User: The target is a helix-turn-helix transcriptional regulator from Lactococcus.

Target sequence: MAKNRIKELRESSNPKITLKELSEKLKEKGLSFTDSQLSKFENGTSTPRNNDIWKALADIFDVNPMYLLGYTEIKMGKIEANSIFSLLEDNIEFVENGGTIRFADGEQVNKESEVFKKWKSLKEEGNYYDKLEKVSNRIINSNIKAEEKLLKVFRDIDFEKQTKLLDYALDLKKAQIYDELYKKEDE

Starting minibinder: MREEFMRYLESQRERYEDPEDPERFAKALVSVLFRFVQERGPNGPSLEEVFRLGQDLEAIVRARFADDPERAQEGVEALYVYMKALLHIPFGL

Structure prediction before any mutation:
């Protein structure tokens, strides 16, 4: 099991969230867990039997459950994660009929892939969060947002290159504004 | 590329024609485009071509719900969500 991010997310909040406060926030969502239980969950000495806590924690921290559970390094929003899995669900039959799903990192998923078999099994068992709990990080890790990639690259280059990147982005924005004005002037 | 996709889209009419719900209609259209992209692999549409095809799908959604601007807007918003998901998977965006 991957190391979860409960402690990381709780302590990086502003203001920082104590275990007692987290227990109270979960109680507001109808879940009763002591700060001692939460301490054991965040350090991995105990694992909740019911997945409801993960849904509630994901909502509290405003992250997708796979990031919270440590299955991906990508801090992806809940709506974006849902849309990716929903699109993939619509295309299970494509894969079953011999299609291959190709990801940006070069990974391929076909009907013989272990990740596809696990995904099908999880879909048959239940709801969205159950599917995410056992799903390979491969699917999510290959779905890195362009925005996050851009920010990572931006932070890793020196100031001169940062300036050039910003100038180029502004030029693209100007070009899009001109395109919109051209469309409005057409009668 | 556009002509090829439009022929493909017409061949897949039953996959997107039935939903009356704008979100389900938009998702079905994006799913057809997703399959078009994946079937062709490296020889499929470029990123720029996929953006342009997304604009064609927007026009289809707006035409489908032309009599109901609120539903047309629901469909277009859903289209953008699923297009972003499509772009993420094969292109990493």
């Amino acid at each position: 099991m991957a190391k979860n991010r409960i402690k990381e997310l709780r302590e990086s909040s502003n203001p920082k969230i104590t275990l007692k406060e987290l227990s109270e926030k979960l109680k507001e969502k109808g879940l009763s867990f002591t700060d001692s239980q939460l301490s054991k969950f965040e350090n991995g000495t105990s694992t909740p039997r019911n997945n409801d806590i993960w849904k509630a924690l994901a909502d509290i921290f405003d992250v997708n459950p796979m990031y919270l559970l440590g299955y991906t390094e990508i801090k992806m929003g809940k709506i974006e994660a849902n849309s990716i899995f929903s699109l993939l669900e619509d295309n299970i039959e494509f894969v079953e009929n011999g299609g291959t799903i190709r990801f940006a990192d070069g990974e391929q998923v076909n009907k013989e892939s272990e990740v596809f078999k696990k995904w099908k099994s999880l879909k048959e068992e239940g709801n969205y969060y159950d599917k995410l709990e056992k799903v390979s990080n491969r699917i999510i890790n290959s779905n890195i947002k362009a925005e996050e990639k851009l920010l990572k690259v931006f932070r890793d280059i020196d100031f001169e290159k940062q300036t050039k990147l910003l100038d180029y982005a502004l030029d693209l924005k100007k070009a899009q504004i001109y395109d919109e004005l051209y469309k409005k002037e057409d009668e | 590329m556009r002509e090829e996709f439009m022929r493909y889209l017409e061949s897949q009419r039953e996959r997107y024609e039935d939903p009356e719900d704008p979100e389900r209609f938009a998702k079905a259209l994006v799913s057809v485009l997703f399959r078009f992209v994946q079937e062709r692999g490296p020889n499929g549409p470029s990123l720029e071509e996929v953006f342009r095809l997304g604009q064609d799908l927007e026009a289809i959604v707006r035409a489908r719900f032309a009599d109901d601007p609120e539903r047309a807007q629901e469909g277009v918003e859903a289209l953008y969500v699923y297009m972003k998901a499509l772009l993420h998977i094969p292109f990493g965006l």

All structures and changes in binding here are computed, not measured.

The first variant combines R15Y and F91L. Binder R15, in helix 1, forms a salt bridge with target E93, and F91, in helix 4, grazes target A104. True or false: this variant is predicted to bind less tightly than the starting design.

Advisor: True, far less tightly, so the start remains the running best. The variant cannot be placed reliably on the target. Losing the salt bridge may matter, but either mutation could be responsible.

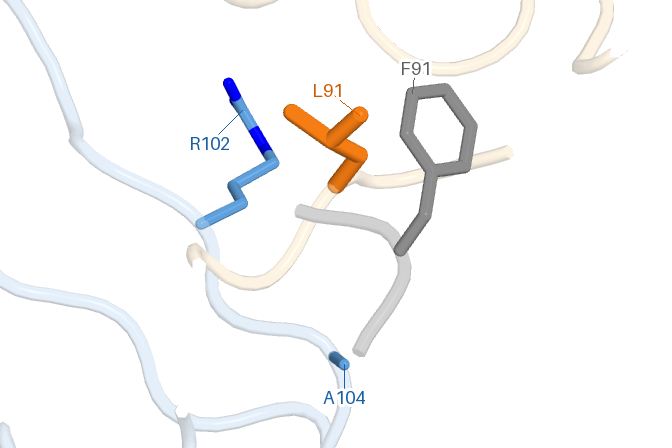
F91L is overlaid on the earlier pose near target R102 and A104, with the old side chain gray, the new one orange and target residues blue. Throughout, dashed lines are the polar contacts of just the one model drawn; the text counts only contacts that most of the models share.

User: Quick sanity check on F91H alone, at that same spot beside target A104: predicted gain, loss, or wash?

Advisor: A large loss, with no dependable binding arrangement. Histidine is more polar than phenylalanine, but the faint original contact doesn't explain so large an effect.

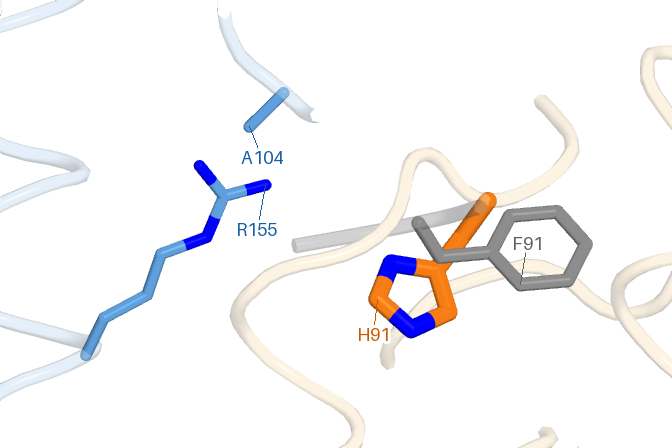
F91H is shown with target A104 and R155.

User: Binder I89, in helix 4, rests against target I84, L88 and F103 and shares a backbone hydrogen bond with A104. Is predicted binding impaired by I89W?

Advisor: Yes, impaired, and the binder's placement becomes uncertain. Tryptophan is probably too bulky for the hydrophobic pocket that isoleucine occupies.

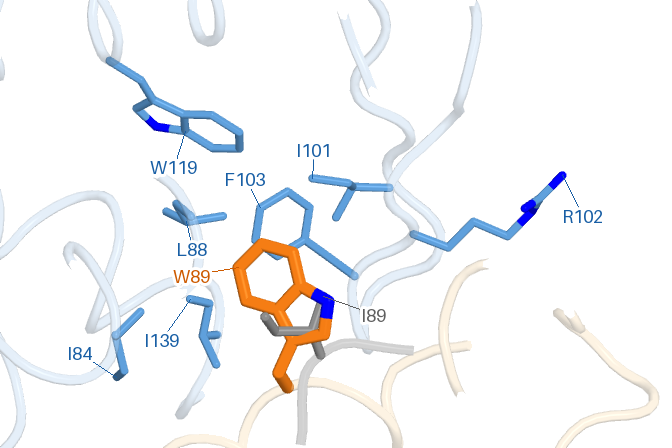
I89W is shown with target I84, L88, I101 and F103.

User: Next come Q38P and L86F. Binder Q38, in helix 2, lies against target F94 and I101 and hydrogen-bonds with R102, while L86, in helix 4, brushes target L87. True or false: predicted binding is weaker than the running best's.

Advisor: True, it is weaker, and no clear docking emerges. Proline lacks a backbone amide hydrogen and may distort helix 2, though the larger F86 could also contribute.

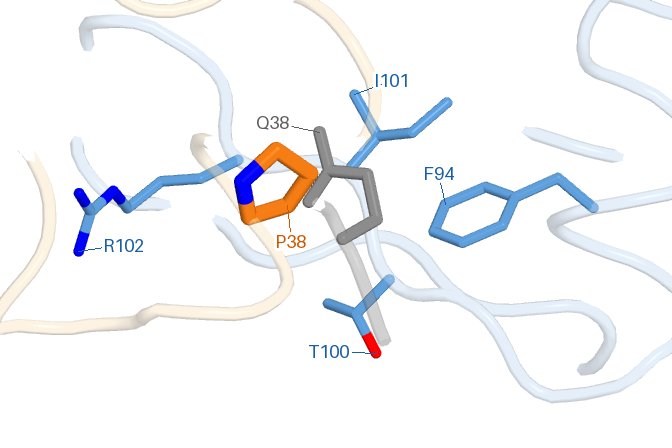
Q38P is shown with target F94, I101 and R102.

User: Binder G92, in the C-terminal loop, skims target A104 and A146. Is G92M a predicted gain, loss, or wash?

Advisor: A loss, with the complex too uncertain for its contacts to be read. The loop may need glycine's flexibility or small size.

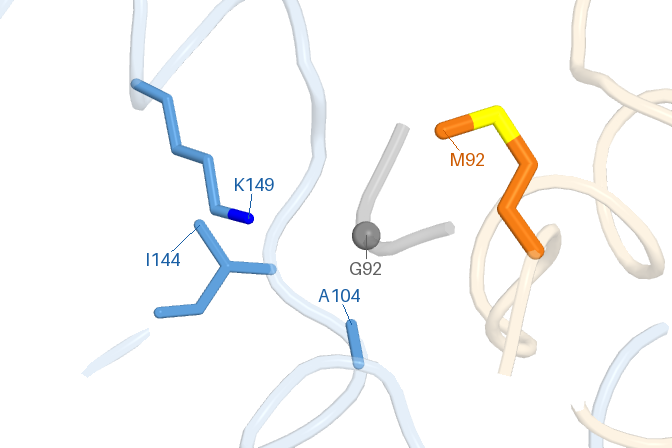
G92M is overlaid on the earlier pose near target A104, I144 and K149.

User: Binder F51, in helix 3, has no consistent target contact, and P90, in helix 4, lightly touches target R102, F103 and A104. Is predicted binding impaired by F51M with P90R?

Advisor: Not at all; it's enhanced, and this becomes the running best. M51 nestles against target M66, L69 and Y71, while R90 stays peripheral. Binder Q55 also gains contact with target Y71, K84 meets target P65, and Y80 makes a backbone hydrogen bond to target N64. Flexible methionine plausibly fits this hydrophobic patch better than a rigid ring, although neither mutation is tested alone.

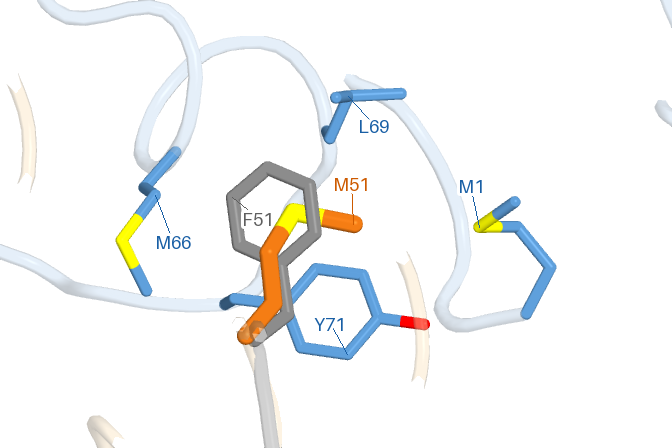
F51M is shown with target M66, L69 and Y71, with the old binder overlaid on the new pose.

User: Now take R52G with L93D. Binder R52, in helix 3, leans on target Y71, and the terminal L93 sits against target N51, W54, K55 and P65. True or false: this variant is expected to bind less tightly than the running best.

Advisor: True, so it is dropped. Neither new residue keeps a lasting contact, and the binder shifts. Its V30 reaches target L87, but its hydrogen bonds to target N51 and N64 disappear, as does K84's contact with target P65. Stripping away one side chain and charging the other probably loosens this flank.

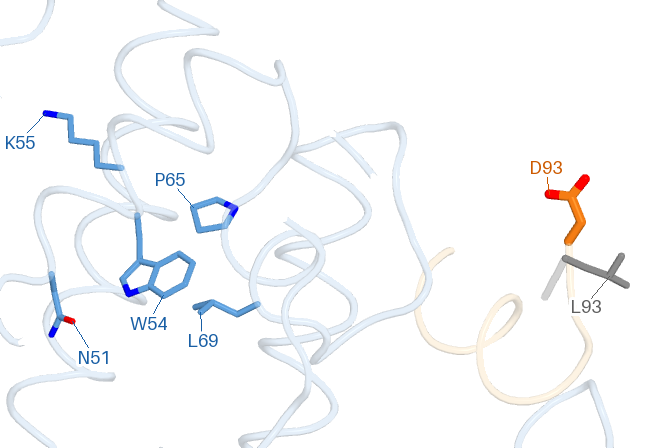
L93D is shown with target N51, W54, K55 and P65.

User: Binder V81, in helix 4, touches target M76. Quick check on V81E: predicted gain, loss, or wash?

Advisor: A large gain, and V81E joins the running best. E81 only brushes target M76, K78, I79 and S83, but binder K27, V30 and M51 gain packing against target D90, L87 and M1, respectively. A longer, more polar side chain may suit this edge and let the binder settle better, though its own contacts hardly explain the size of the gain.

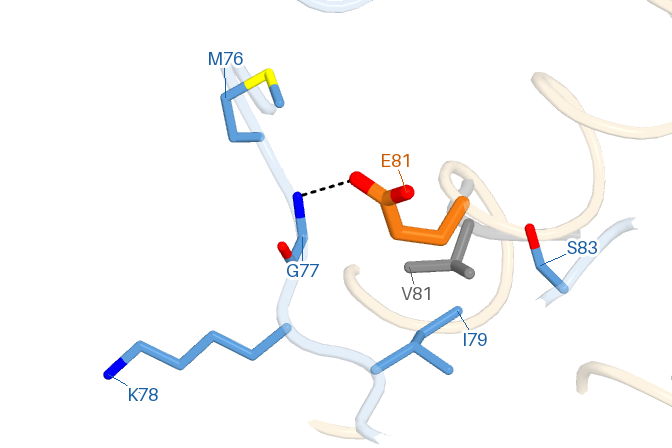
V81E is shown with target M76, K78, I79 and S83.

User: Binder K84, in helix 4, lies against target N64 and P65. Is modelled binding impaired by K84H?

Advisor: No, it's enhanced, and K84H is carried forward. H84 keeps target P65 and trades N64 for I79, while binder K27 stops packing against target D90. A compact, mostly neutral ring may sit between proline and isoleucine more comfortably than charged lysine does.

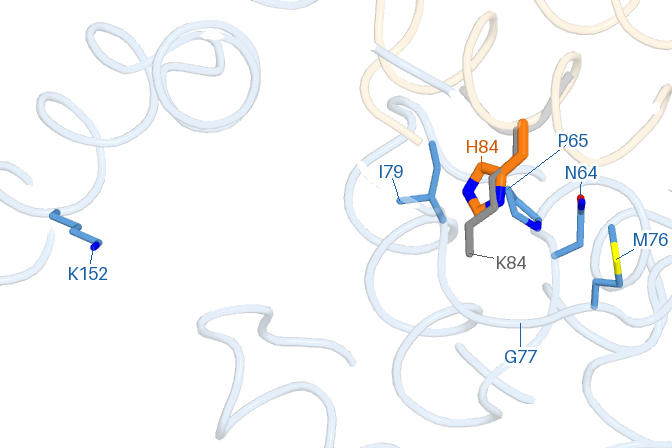
K84H is shown with target N64, P65 and I79.

User: Binder F91 now hydrogen-bonds through its backbone to target N51. True or false: F91Q is predicted to bind less tightly than the running best.

Advisor: True, by a wide margin, and the binder has no reliable placement. Glutamine could make the same backbone bond, so that contact doesn't explain the loss. Together with F91H, this suggests that phenylalanine helps shape the binder's C-terminal end.

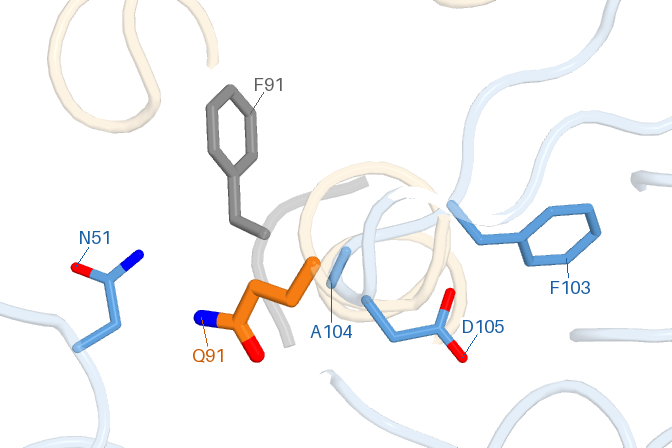
F91Q is overlaid on the earlier pose near target N51, F103 and A104.

User: Binder H84 sits against target P65 and I79. What is the prediction for H84Y: gain, loss, or wash?

Advisor: A wash, so H84 stays. Tyrosine keeps both contacts and adds target N64 and K78, but binder V30 leaves target L87 and Y80 loses its hydrogen bond to target N64. The local gains and the losses elsewhere may cancel.

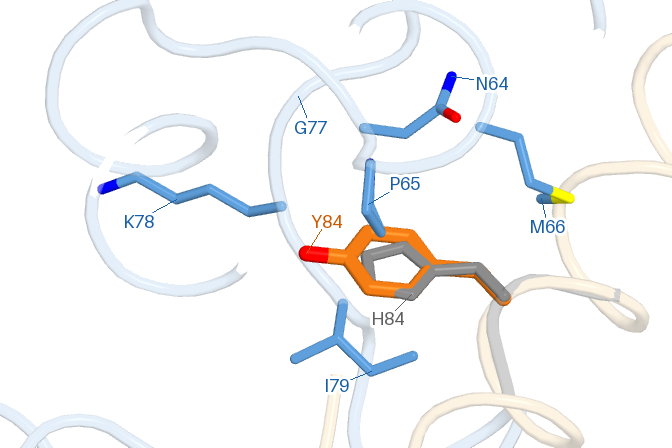
H84Y is shown with target N64, P65, K78 and I79.

User: Binder A85, in helix 4, tucks against target S83 and I84. Is predicted binding impaired by A85E?

Advisor: Yes, impaired. E85 reaches target I84, F85 and L87 and hydrogen-bonds to the backbone of S86 and L87. However, binder K27 loses its hydrogen bond to target S86, E81 loses its bond to target S83, and Y82 no longer packs there. Fitting a larger, charged group probably displaces these neighbors.

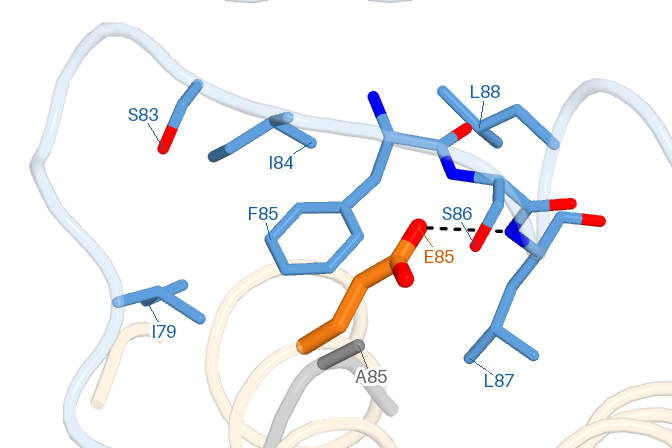
A85E is shown with target S83, I84, F85, S86 and L87.

User: In the running best, binder E81 touches and hydrogen-bonds to target S83. True or false: E81K weakens predicted binding.

Advisor: False; it is roughly equal, and E81 stays. K81 lies against target E80 instead. Tolerating a charge reversal suggests that negative charge is not essential here.

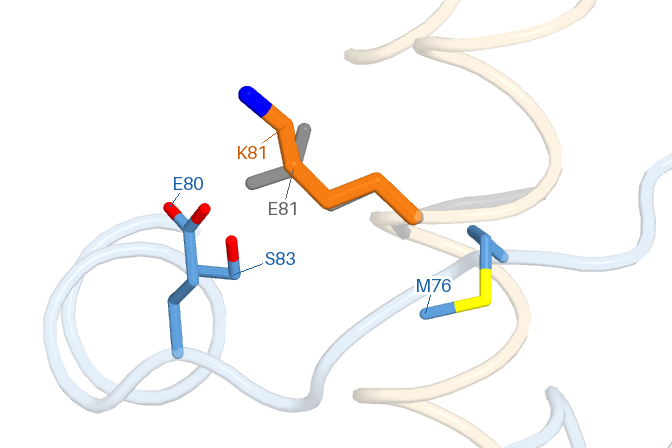
E81K is shown with target M76, E80 and S83.

User: Binder E48, in helix 3, touches target M1 and hydrogen-bonds to its backbone, while A85 meets target S83 and I84. Quick check on E48I with A85M: predicted gain, loss, or wash?

Advisor: A loss. I48 still touches target M1 but cannot make that hydrogen bond. M85 keeps alanine's partners, yet binder H88 loses target I84. Crowding at position 85 would agree with A85E, but the missing bond may matter too.

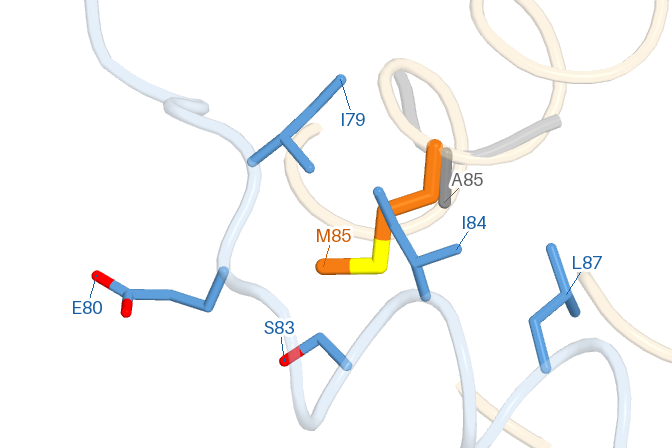
A85M is shown with target S83, I84 and L87.

User: Is predicted binding impaired by E81Y, which replaces the binder glutamate bonded to target S83?

Advisor: No, it's preserved, and the running best is unchanged. Y81 rests against target E80 and S83 and hydrogen-bonds to E80. This position seems to accept varied long side chains with polar ends.

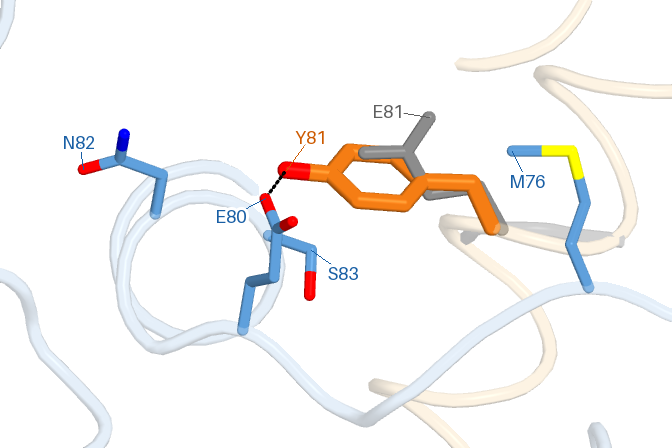
E81Y is shown with target E80 and S83.

User: Binder Q38 contacts target F94 and I101 and hydrogen-bonds to the backbone of R102. True or false: Q38F is expected to bind less tightly than the running best.

Advisor: False; the two are about level, so Q38 stays. F38 gives up the hydrogen bond but packs against target F94, I101 and R102, which may compensate. Elsewhere, binder S31 meets target D90, K27 loses target S86, and E81 approaches the like-charged target E80.

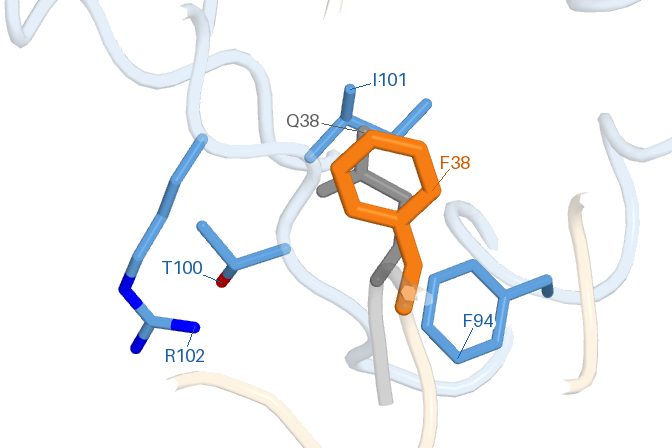
Q38F is shown with target F94, I101 and R102.

User: And Q38W, replacing the same glutamine beside target F94, I101 and R102: predicted gain, loss, or wash?

Advisor: A loss. W38 contacts target N91, I101 and F103, with a backbone hydrogen bond to R102. Binder R90 gains target A104, but R35 loses its bond to target N91, and I89 loses both its packing with target F103 and its backbone bond to A104. Since phenylalanine is tolerated, the larger indole probably intrudes on its neighbors.

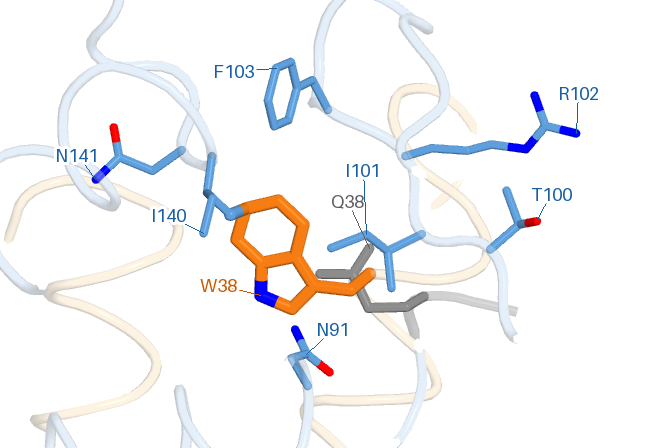
Q38W is shown with target N91, I101, R102 and F103.

User: Which design comes out best overall?

Advisor: The one carrying F51M, P90R, V81E and K84H. It is predicted to bind far better than the start, with a confidently modelled interface.

Final sequence: MREEFMRYLESQRERYEDPEDPERFAKALVSVLFRFVQERGPNGPSLEEVMRLGQDLEAIVRARFADDPERAQEGVEALYEYMHALLHIRFGL

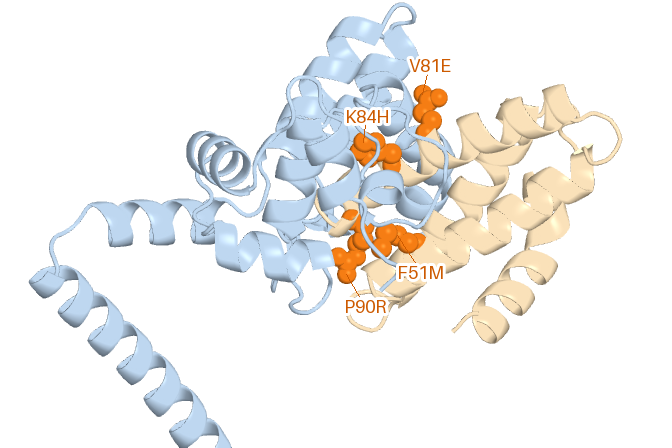
The final complex shows the target in pale blue and the binder in pale orange, with side chains that differ from the start as orange spheres.

User: What does this target want from a binder?

Advisor: The predictions favor covering two hydrophobic areas. Binder F34, A85 and I89 cover the one formed by target I84, L87, L88, I101 and F103. Binder M51, Y80 and L93 cover the other, around target W54, P65, M66, L69 and Y71. Polar links add to this, from binder R15 to target E93, K27 to target S86 and D90, S31 and R35 to target N91, and E48 to target M1.

On the binder, they favor alanine at 85, isoleucine at 89, histidine or tyrosine at 84, glutamine or phenylalanine at 38, and a long, polar-tipped side chain at 81. Methionine at 51 is favored in combination with R90. They disfavor tryptophan at 38 or 89, larger residues at 85, and the paired loss of R52 and L93. They also favor keeping F91 and G92, whose sparse contacts understate the predicted cost of replacing them.